Sixteen residues of habit: how a small binder meets a flat, charged target edge

An arginine on an exposed strand is the landmark of this site. It belongs to the target, a pyridoxamine 5'-phosphate oxidase family protein from unclassified Allomuricauda, and its positive charge sits among other strands, a charged helix and several loops. The binder is a minibinder, a small single-chain protein. Nothing described here was measured: every structure and every outcome is a model's prediction.

Target sequence: MNTLNYNENPEGLLKIKRLVEKEKTVMVASNLGKIPFAVCPMVLQQIDKQGDLWFFVSRTSGLFEDIERDNRVQILYNDQEELNYLSLFGNATHIVDTQKRKALWKPSLNNWFDGVEDSDIVLINVRIVNAFFWDANDNNYASTPKQNKSDASNNDDLGTEKGFIKL
Starting binder sequence: NEPLASFPVFENDIDEAISQIAANGIPAVVEERKGEVVFDPVLGPLRLFKVTMRLKDIAKFSPSLQDRLGLRPIEDDQ

Co-folded model of the target and the binder:
């Protein structure tokens, strides 16, 4: 199997930051200890310097309640135009920070909240623990040190890179 | 005015969290979520607590406790 491994390597964080676009809707899975687990769409507000993901959530949502019981989340990122995908595992923390809330606020959020001072607004910081990626636009063969192999390892898909990242 | 973090702590970690809060002089609110339990496959039902504290004080927890709680010191950036 020709899968890249970024184990506690700074290049892993750079890979995540290159693939992830802010303001994109992602699927956030929560309550991971239950079958079925919960999933909802969320708009990514920021990926910061540490690689943390930031979201707005309503105090009245199921996601808010799930995080209060179990802060583990799986975030699924899908860009069908660029054919790149991420599965990100991390821990979510509720944050109250007036400056950060105002800094991330955009008028489009009025579709979900009654303005930036809505008392239901809570920030979520997600600390990413590990991720798996698929990147069809990365033709950097230097990051794939093993030779290409036949179909069993997916090595005949040149120009597609996949790998595991541990932060 | 200080940014605050709020996070769950399960019964099996709460005594250590309280001990480190006290040892480091951290102003924190610790609340049991009455009537709520979380099932752990090994430990069985665990009571659930909510801890609220200043964001900057997360760094005062030992690295081991930070990892078990899914926390990391959060730096302010735009």
């Amino acid at each position: 199997m020709n899968t890249l491994n970024y184990n506690e390597n700074p290049e892993g964080l750079l890979k995540i930051k290159r693939l992830v676009e802010k303001e994109k809707t992602v699927m956030v899975a929560s309550n991971l200890g239950k079958i079925p687990f919960a999933v909802c769409p969320m708009v990514l507000q920021q990926i910061d310097k540490q690689g943390d993901l930031w979201f707005f959530v309503s105090r009245t949502s199921g996601l808010f309640e799930d995080i209060e019981r179990d802060n583990r989340v799986q975030i699924l990122y899908n860009d069908q135009e660029e054919l790149n995908y991420l599965s990100l595992f991390g821990n979510a923390t509720h944050i109250v920070d007036t400056q950060k809330r105002k800094a991330l606020w955009k008028p489009s959020l009025n579709n979900w909240f009654d303005g930036v001072e809505d008392s239901d607004i809570v920030l979520i910081n997600v600390r990413i623990v590990n991720a798996f990626f698929w990147d069809a636009n990365d033709n950097n063969y230097a990051s794939t040190p093993k030779q290409n192999k036949s179909d069993a390892s997916n090595n005949d898909d040149l120009g597609t890179e996949k790998g595991f990242i541990k932060l | 005015n200080e940014p605050l973090a709020s996070f769950p702590v399960f019964e099996n970690d709460i005594d250590e969290a309280i001990s480190q809060i006290a040892a480091n002089g951290i102003p924190a609110v610790v609340e049991e979520r009455k009537g709520e339990v979380v099932f752990d496959p090994v430990l069985g039902p665990l009571r659930l607590f909510k801890v609220t504290m200043r964001l900057k004080d997360i760094a005062k927890f030992s690295p081991s406790l930070q990892d078990r709680l899914g926390l990391r010191p959060i730096e302010d950036d735009q």

That arginine is the target's R127. In the starting model, the binder's D67 formed a salt bridge with it, and the backbone of the binder's L71 hydrogen-bonded to it. Elsewhere, the binder's first strand paired through its backbone with the target's H94 and V96, its P8 lay against the target's E68, R69 and N71, and its tail reached the target's Q50 and W54. Each mutant below was compared with the template, meaning the best design up to that point.

The first mutant carried two changes, L55Y in helix 2 and G70D in a loop. Were the binder to take on both, the predicted result would be a large loss of binding. In the template, L55 lightly touched the target's I95, and G70 sat close to the target's N71, N91, T93 and R127. The mutant's pose was too uncertain to read its contacts, so neither change could be singled out. The template stayed as it was.

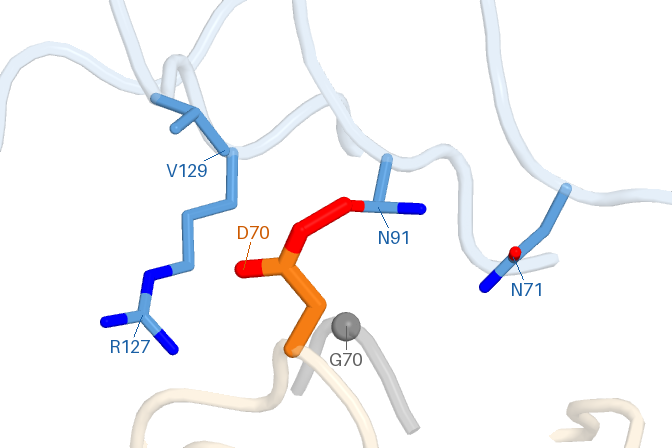
Close-up of G70D, with the old side chain in gray, the new one in orange and the target's N71, N91, R127 and V129 in blue. These views use one predicted model apiece and draw its polar contacts as dashes; the description keeps to bonds found in a majority of the models.

Next came E75Q, in the binder's C-terminal loop. Against the target, this variant was predicted to perform on par with the template. E75 had rested on the target's Q50 and hydrogen-bonded to it through its backbone. Q75 kept the packing but lost that bond. Glutamine is about the size of glutamate without the charge, which suggests the charge itself mattered little here. The template was kept.

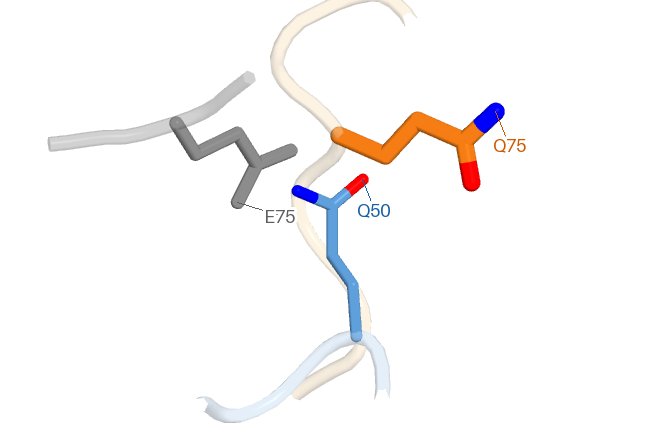
Close-up of E75Q beside the target's Q50, with the old binder laid onto the new pose.

The next mutant combined L4V on strand 1 with L48N on strand 4. Relative to the template, the pair made the predicted interaction neither stronger nor weaker. V4 kept the backbone pairing with the target's V96. L48 had packed against the target's R69, while the side chain of N48 hydrogen-bonded to the backbone of the target's E68 and R69. One kind of contact may have stood in for the other, though the two changes were not tested apart. The template did not change.

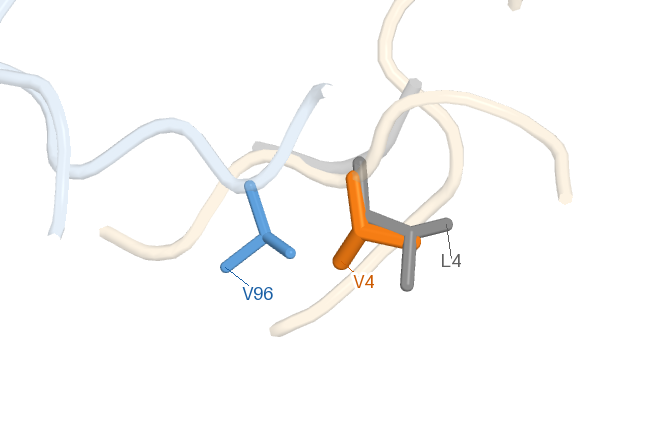
Close-up of L4V next to the target's V96.

S6I changed the middle of strand 1. With it, the predicted result was an improvement in binding. The backbone pairing with the target's H94 was the same before and after, and the binder's D77 lost its packing on the target's K49, so the listed contacts do not explain the gain. A plausible reason is that isoleucine offers a larger, greasier side chain than serine. S6I was carried forward into the template.

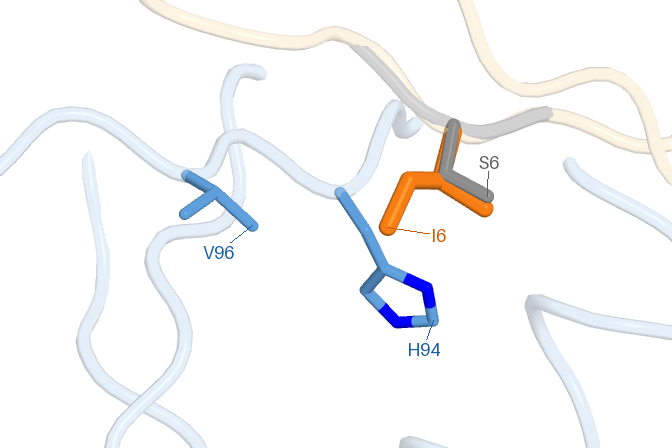
Close-up of S6I with the target's H94 and V96.

P8K fell further along the same strand. Against the target, this variant was predicted to perform far worse than the template. P8 had packed on the target's E68, R69 and N71; K8 packed on E68, D70 and N71 instead, giving up R69. Proline is compact and nonpolar, and a long, polar replacement probably fitted this spot poorly, even with acidic residues nearby. The template kept P8.

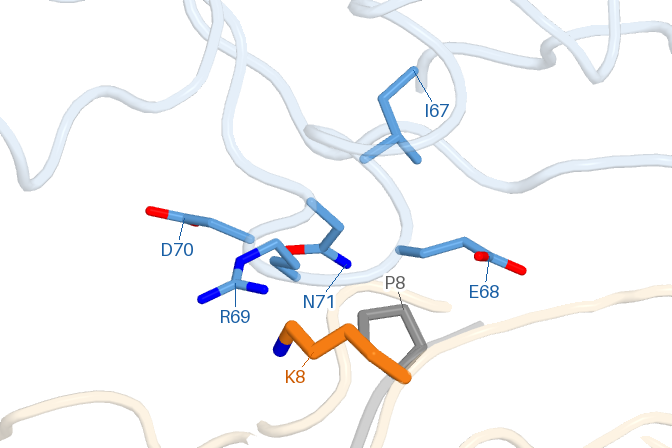
Close-up of P8K among the target's I67, E68, R69, D70 and N71.

L71D placed an acid in the loop after helix 3. Relative to the template, it made the predicted interaction much weaker. The backbone bond to the target's R127 survived, and D71 even gained a hydrogen bond to the target's T93. The contacts therefore do not account for the drop; the likeliest cost is putting a charge where a greasy side chain had been. The change was dropped.

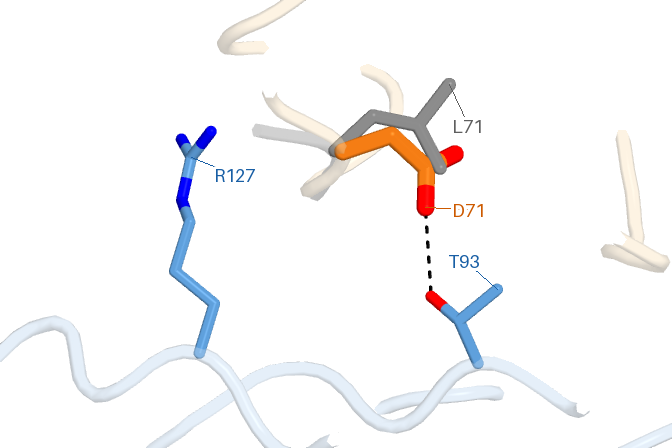
Close-up of L71D with the target's T93 and R127.

G70A added a single methyl group to the glycine just before L71. Were the binder to take it on, the predicted result would be a large loss of binding. A70 packed on the target's N91, but three contacts nearby disappeared: D67's salt bridge with the target's R127, and the backbone bonds from L69 to N71 and from L71 to R127. There was probably no room for even a small side chain. The template kept its glycine.

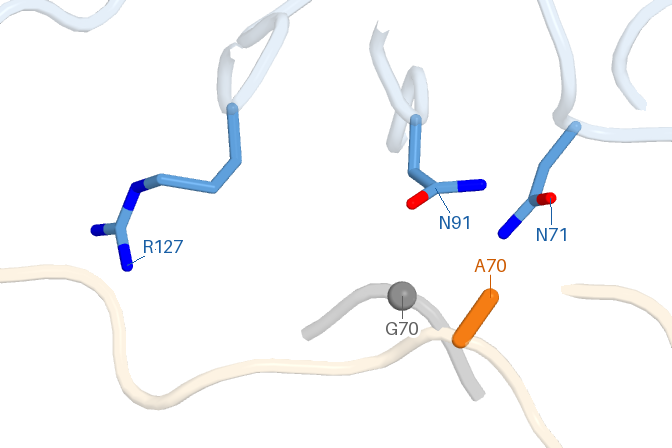
Close-up of G70A with the target's N71, N91 and R127.

L69N, at the end of helix 3, swapped a greasy side chain for a polar one of similar size. Against the target, this variant was predicted to perform worse than the template. The backbone bond to the target's N71 was present in both, so the interface contacts do not explain the loss. The leucine may matter more for holding the binder's own shape. The template was unchanged.

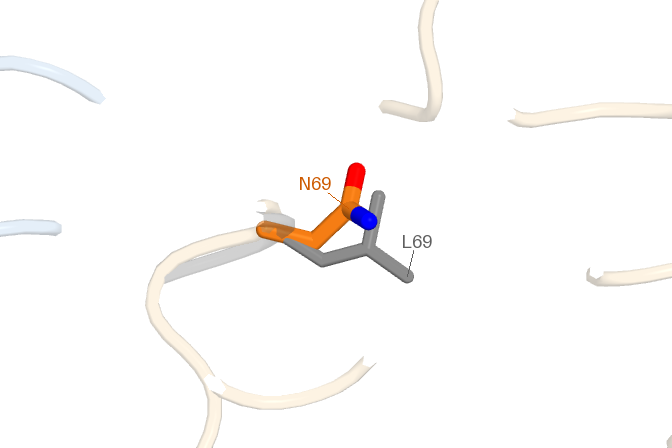
Close-up of L69N, where no target residue is close enough to be drawn.

Another double mutant paired L4I with F10H, both on strand 1. Relative to the template, the two together made the predicted interaction stronger. I4 kept the backbone pairing with the target's V96. F10 had packed on the target's D70, whereas the side chain of H10 hydrogen-bonded to the backbone of the target's R69. A salt bridge from the binder's K50 to the target's E68 was lost. The new polar contact may have helped, but the gain cannot be assigned to either change. Both entered the template.

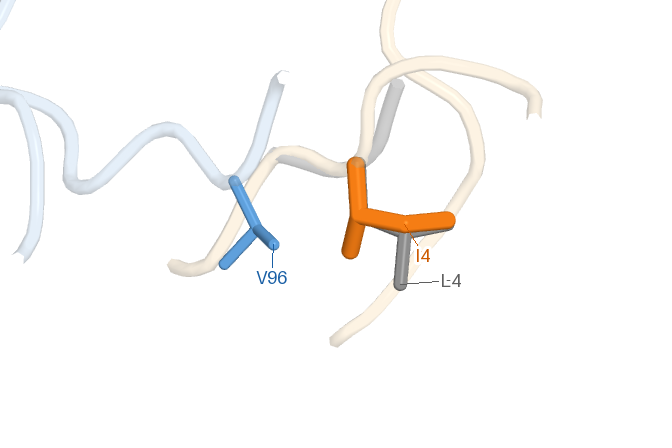
Close-up of L4I beside the target's V96.

E75L returned to the C-terminal loop. With it, the predicted result was no change in binding. L75 lost the backbone bond to the target's Q50 but packed on both K49 and Q50. Nearby, R72 gained packing on the target's Q50 and D52, while I74 lost its packing on W54 and N125. These gains and losses may have cancelled out. The template kept E75.

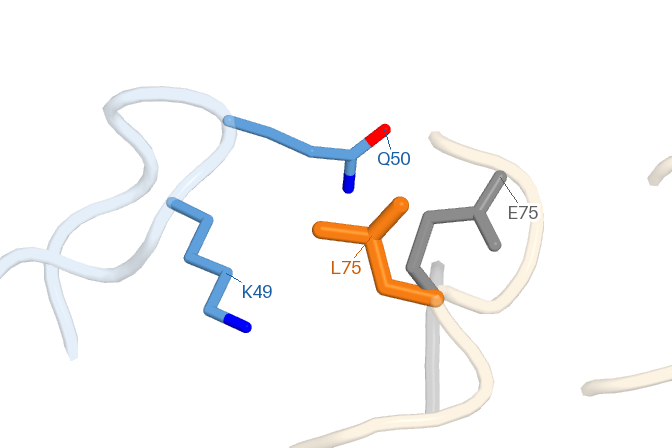
Close-up of E75L with the target's K49 and Q50.

The next mutant joined R33T to G70Y. Against the target, the pair was predicted to perform far worse than the template. R33 had formed a salt bridge with the target's E68, and T33 made no steady contact. Y70 did find contacts, packing on the target's R72 and N91 and bonding through its backbone to N71 and N91. The bulk of tyrosine in a tight spot is a likely problem, as the alanine at this position suggested, but the lost salt bridge may share the blame. Neither change was kept.

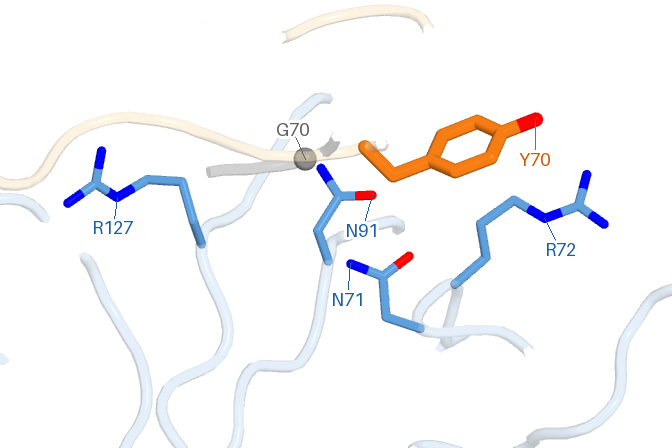
Close-up of G70Y with the target's N71, R72, N91 and R127.

V37T altered strand 3. Relative to the template, it made the predicted interaction stronger. V37 had only grazed the target's R69; T37 hydrogen-bonded to it through its backbone. On strand 1, I4 now packed on the target's V96, I6 on H94 and H10 on D70, although F7 lost its packing on T93. The closer fit of strand 1 may account for the gain, but why threonine would bring it about is unclear. V37T joined the template.

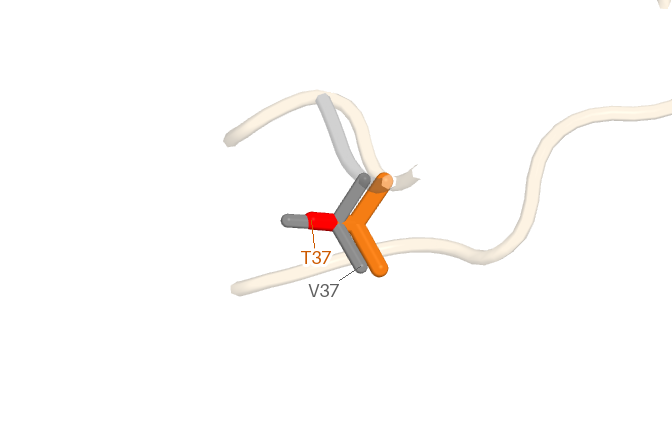
Close-up of V37T, where no target residue is close enough to be drawn.

L48F put an aromatic ring on strand 4. Were the binder to take it on, the predicted result would be no change in binding. F48 packed on the target's R69 just as L48 had, and the binder's V38 gained packing on D70. Either greasy side chain seems to cover the arginine well enough. The template kept L48.

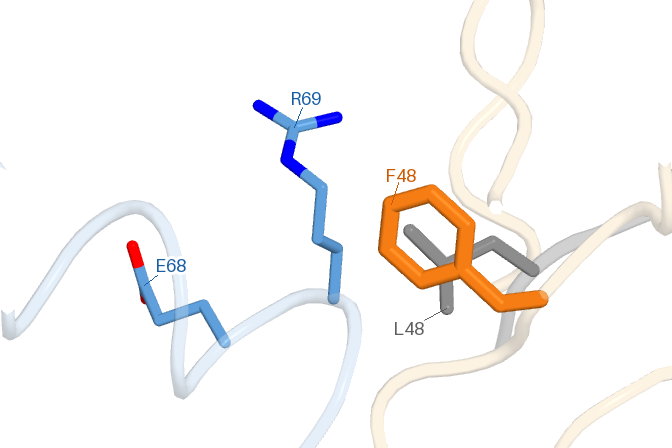
Close-up of L48F with the target's E68 and R69.

The next mutant combined P3H, near the N-terminus, with E75T. Against the target, it was predicted to perform far worse than the template. H3 still packed on the target's D97 and added a hydrogen bond to it, but T75 lost all steady contact with Q50. R33 gained a salt bridge with the target's E65, while I6 lost its packing on H94 and R72 its bond to the backbone of Q50. Threonine may be too short to reach Q50 as glutamine and leucine did, yet the two changes cannot be separated. The template stood.

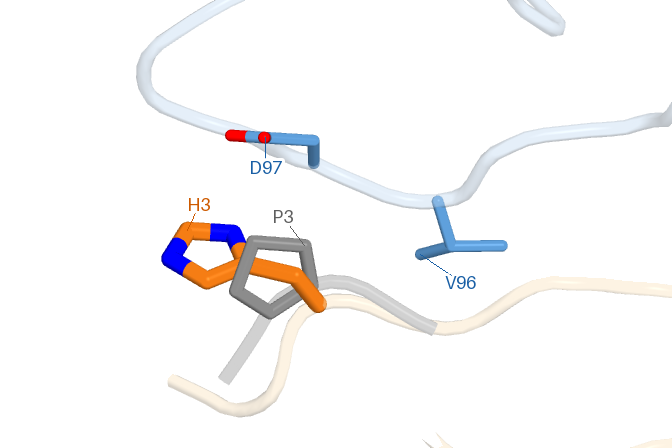
Close-up of P3H with the target's V96 and D97.

R72W exchanged a charged loop residue for a large aromatic one. Relative to the template, it made the predicted interaction neither stronger nor weaker. R72 had bonded to the backbone of the target's Q50, bridged to D52 and packed on R127, despite the like charge. W72 gave up the first two and packed on N91, R127 and V129. Its broad surface may have made up for the lost polar contacts. The template kept R72.

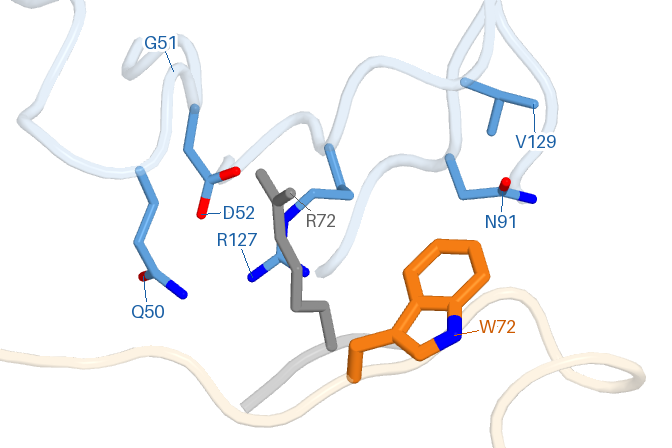
Close-up of R72W with the target's Q50, G51, D52, N91, R127 and V129.

Another mutant carried P8N and R72E. With both, the predicted result was a large loss of binding. N8 held only the target's E68, losing R69 and N71. E72 formed a salt bridge with R127, but D67's salt bridge with that same arginine vanished, as did L71's backbone bond to it. The new acid may have replaced the old partner rather than adding to it, though P8N could be equally to blame. The template was left unchanged.

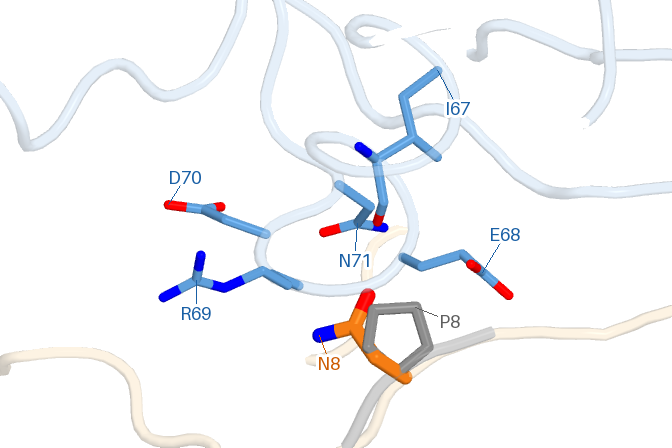
Close-up of P8N among the target's I67, E68, R69, D70 and N71.

The best design overall was therefore the template carrying S6I, L4I, F10H and V37T, predicted to bind far better than the starting binder.

Final binder sequence: NEPIAIFPVHENDIDEAISQIAANGIPAVVEERKGETVFDPVLGPLRLFKVTMRLKDIAKFSPSLQDRLGLRPIEDDQ

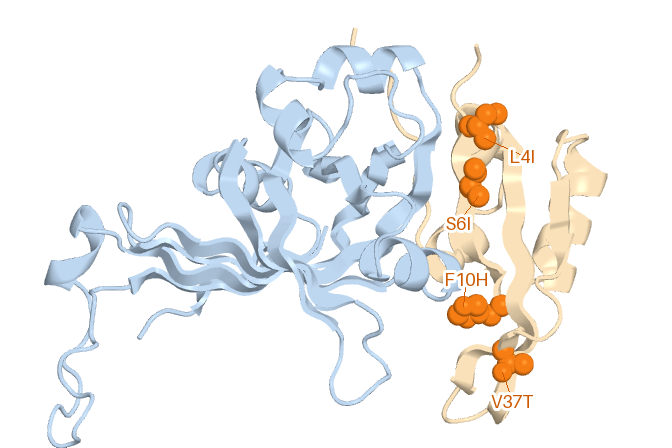
The whole final complex, with the target in pale blue, the binder in pale orange and the side chains that differ from the start shown as orange spheres.

What does this target want from a binder? The predictions favor a first strand that pairs through its backbone with the target's H94 and V96. Isoleucine at position 6 helped on its own; isoleucine at 4 and histidine at 10 helped as a pair, so their separate worth is unknown. Threonine at 37 was also favored.

Around the target's R127, the predictions favor keeping glycine at 70, where even alanine was costly, and leucine at 69 and 71, where the polar replacements tried did harm. D67 is worth keeping as R127's acidic partner, although it was never changed directly. Proline at 8 also looks worth keeping: lysine failed there alone, and asparagine failed in company.

Other positions look more forgiving. Position 48 accepted phenylalanine, and asparagine alongside L4V. Position 75 accepted glutamine and leucine, both of which still reached Q50; threonine is doubtful. Position 72 accepted arginine or tryptophan, while glutamate remains suspect because it was tried only with P8N. The things to avoid are side chains at 70, polar groups in place of the leucines beside it, and a second acid competing for R127.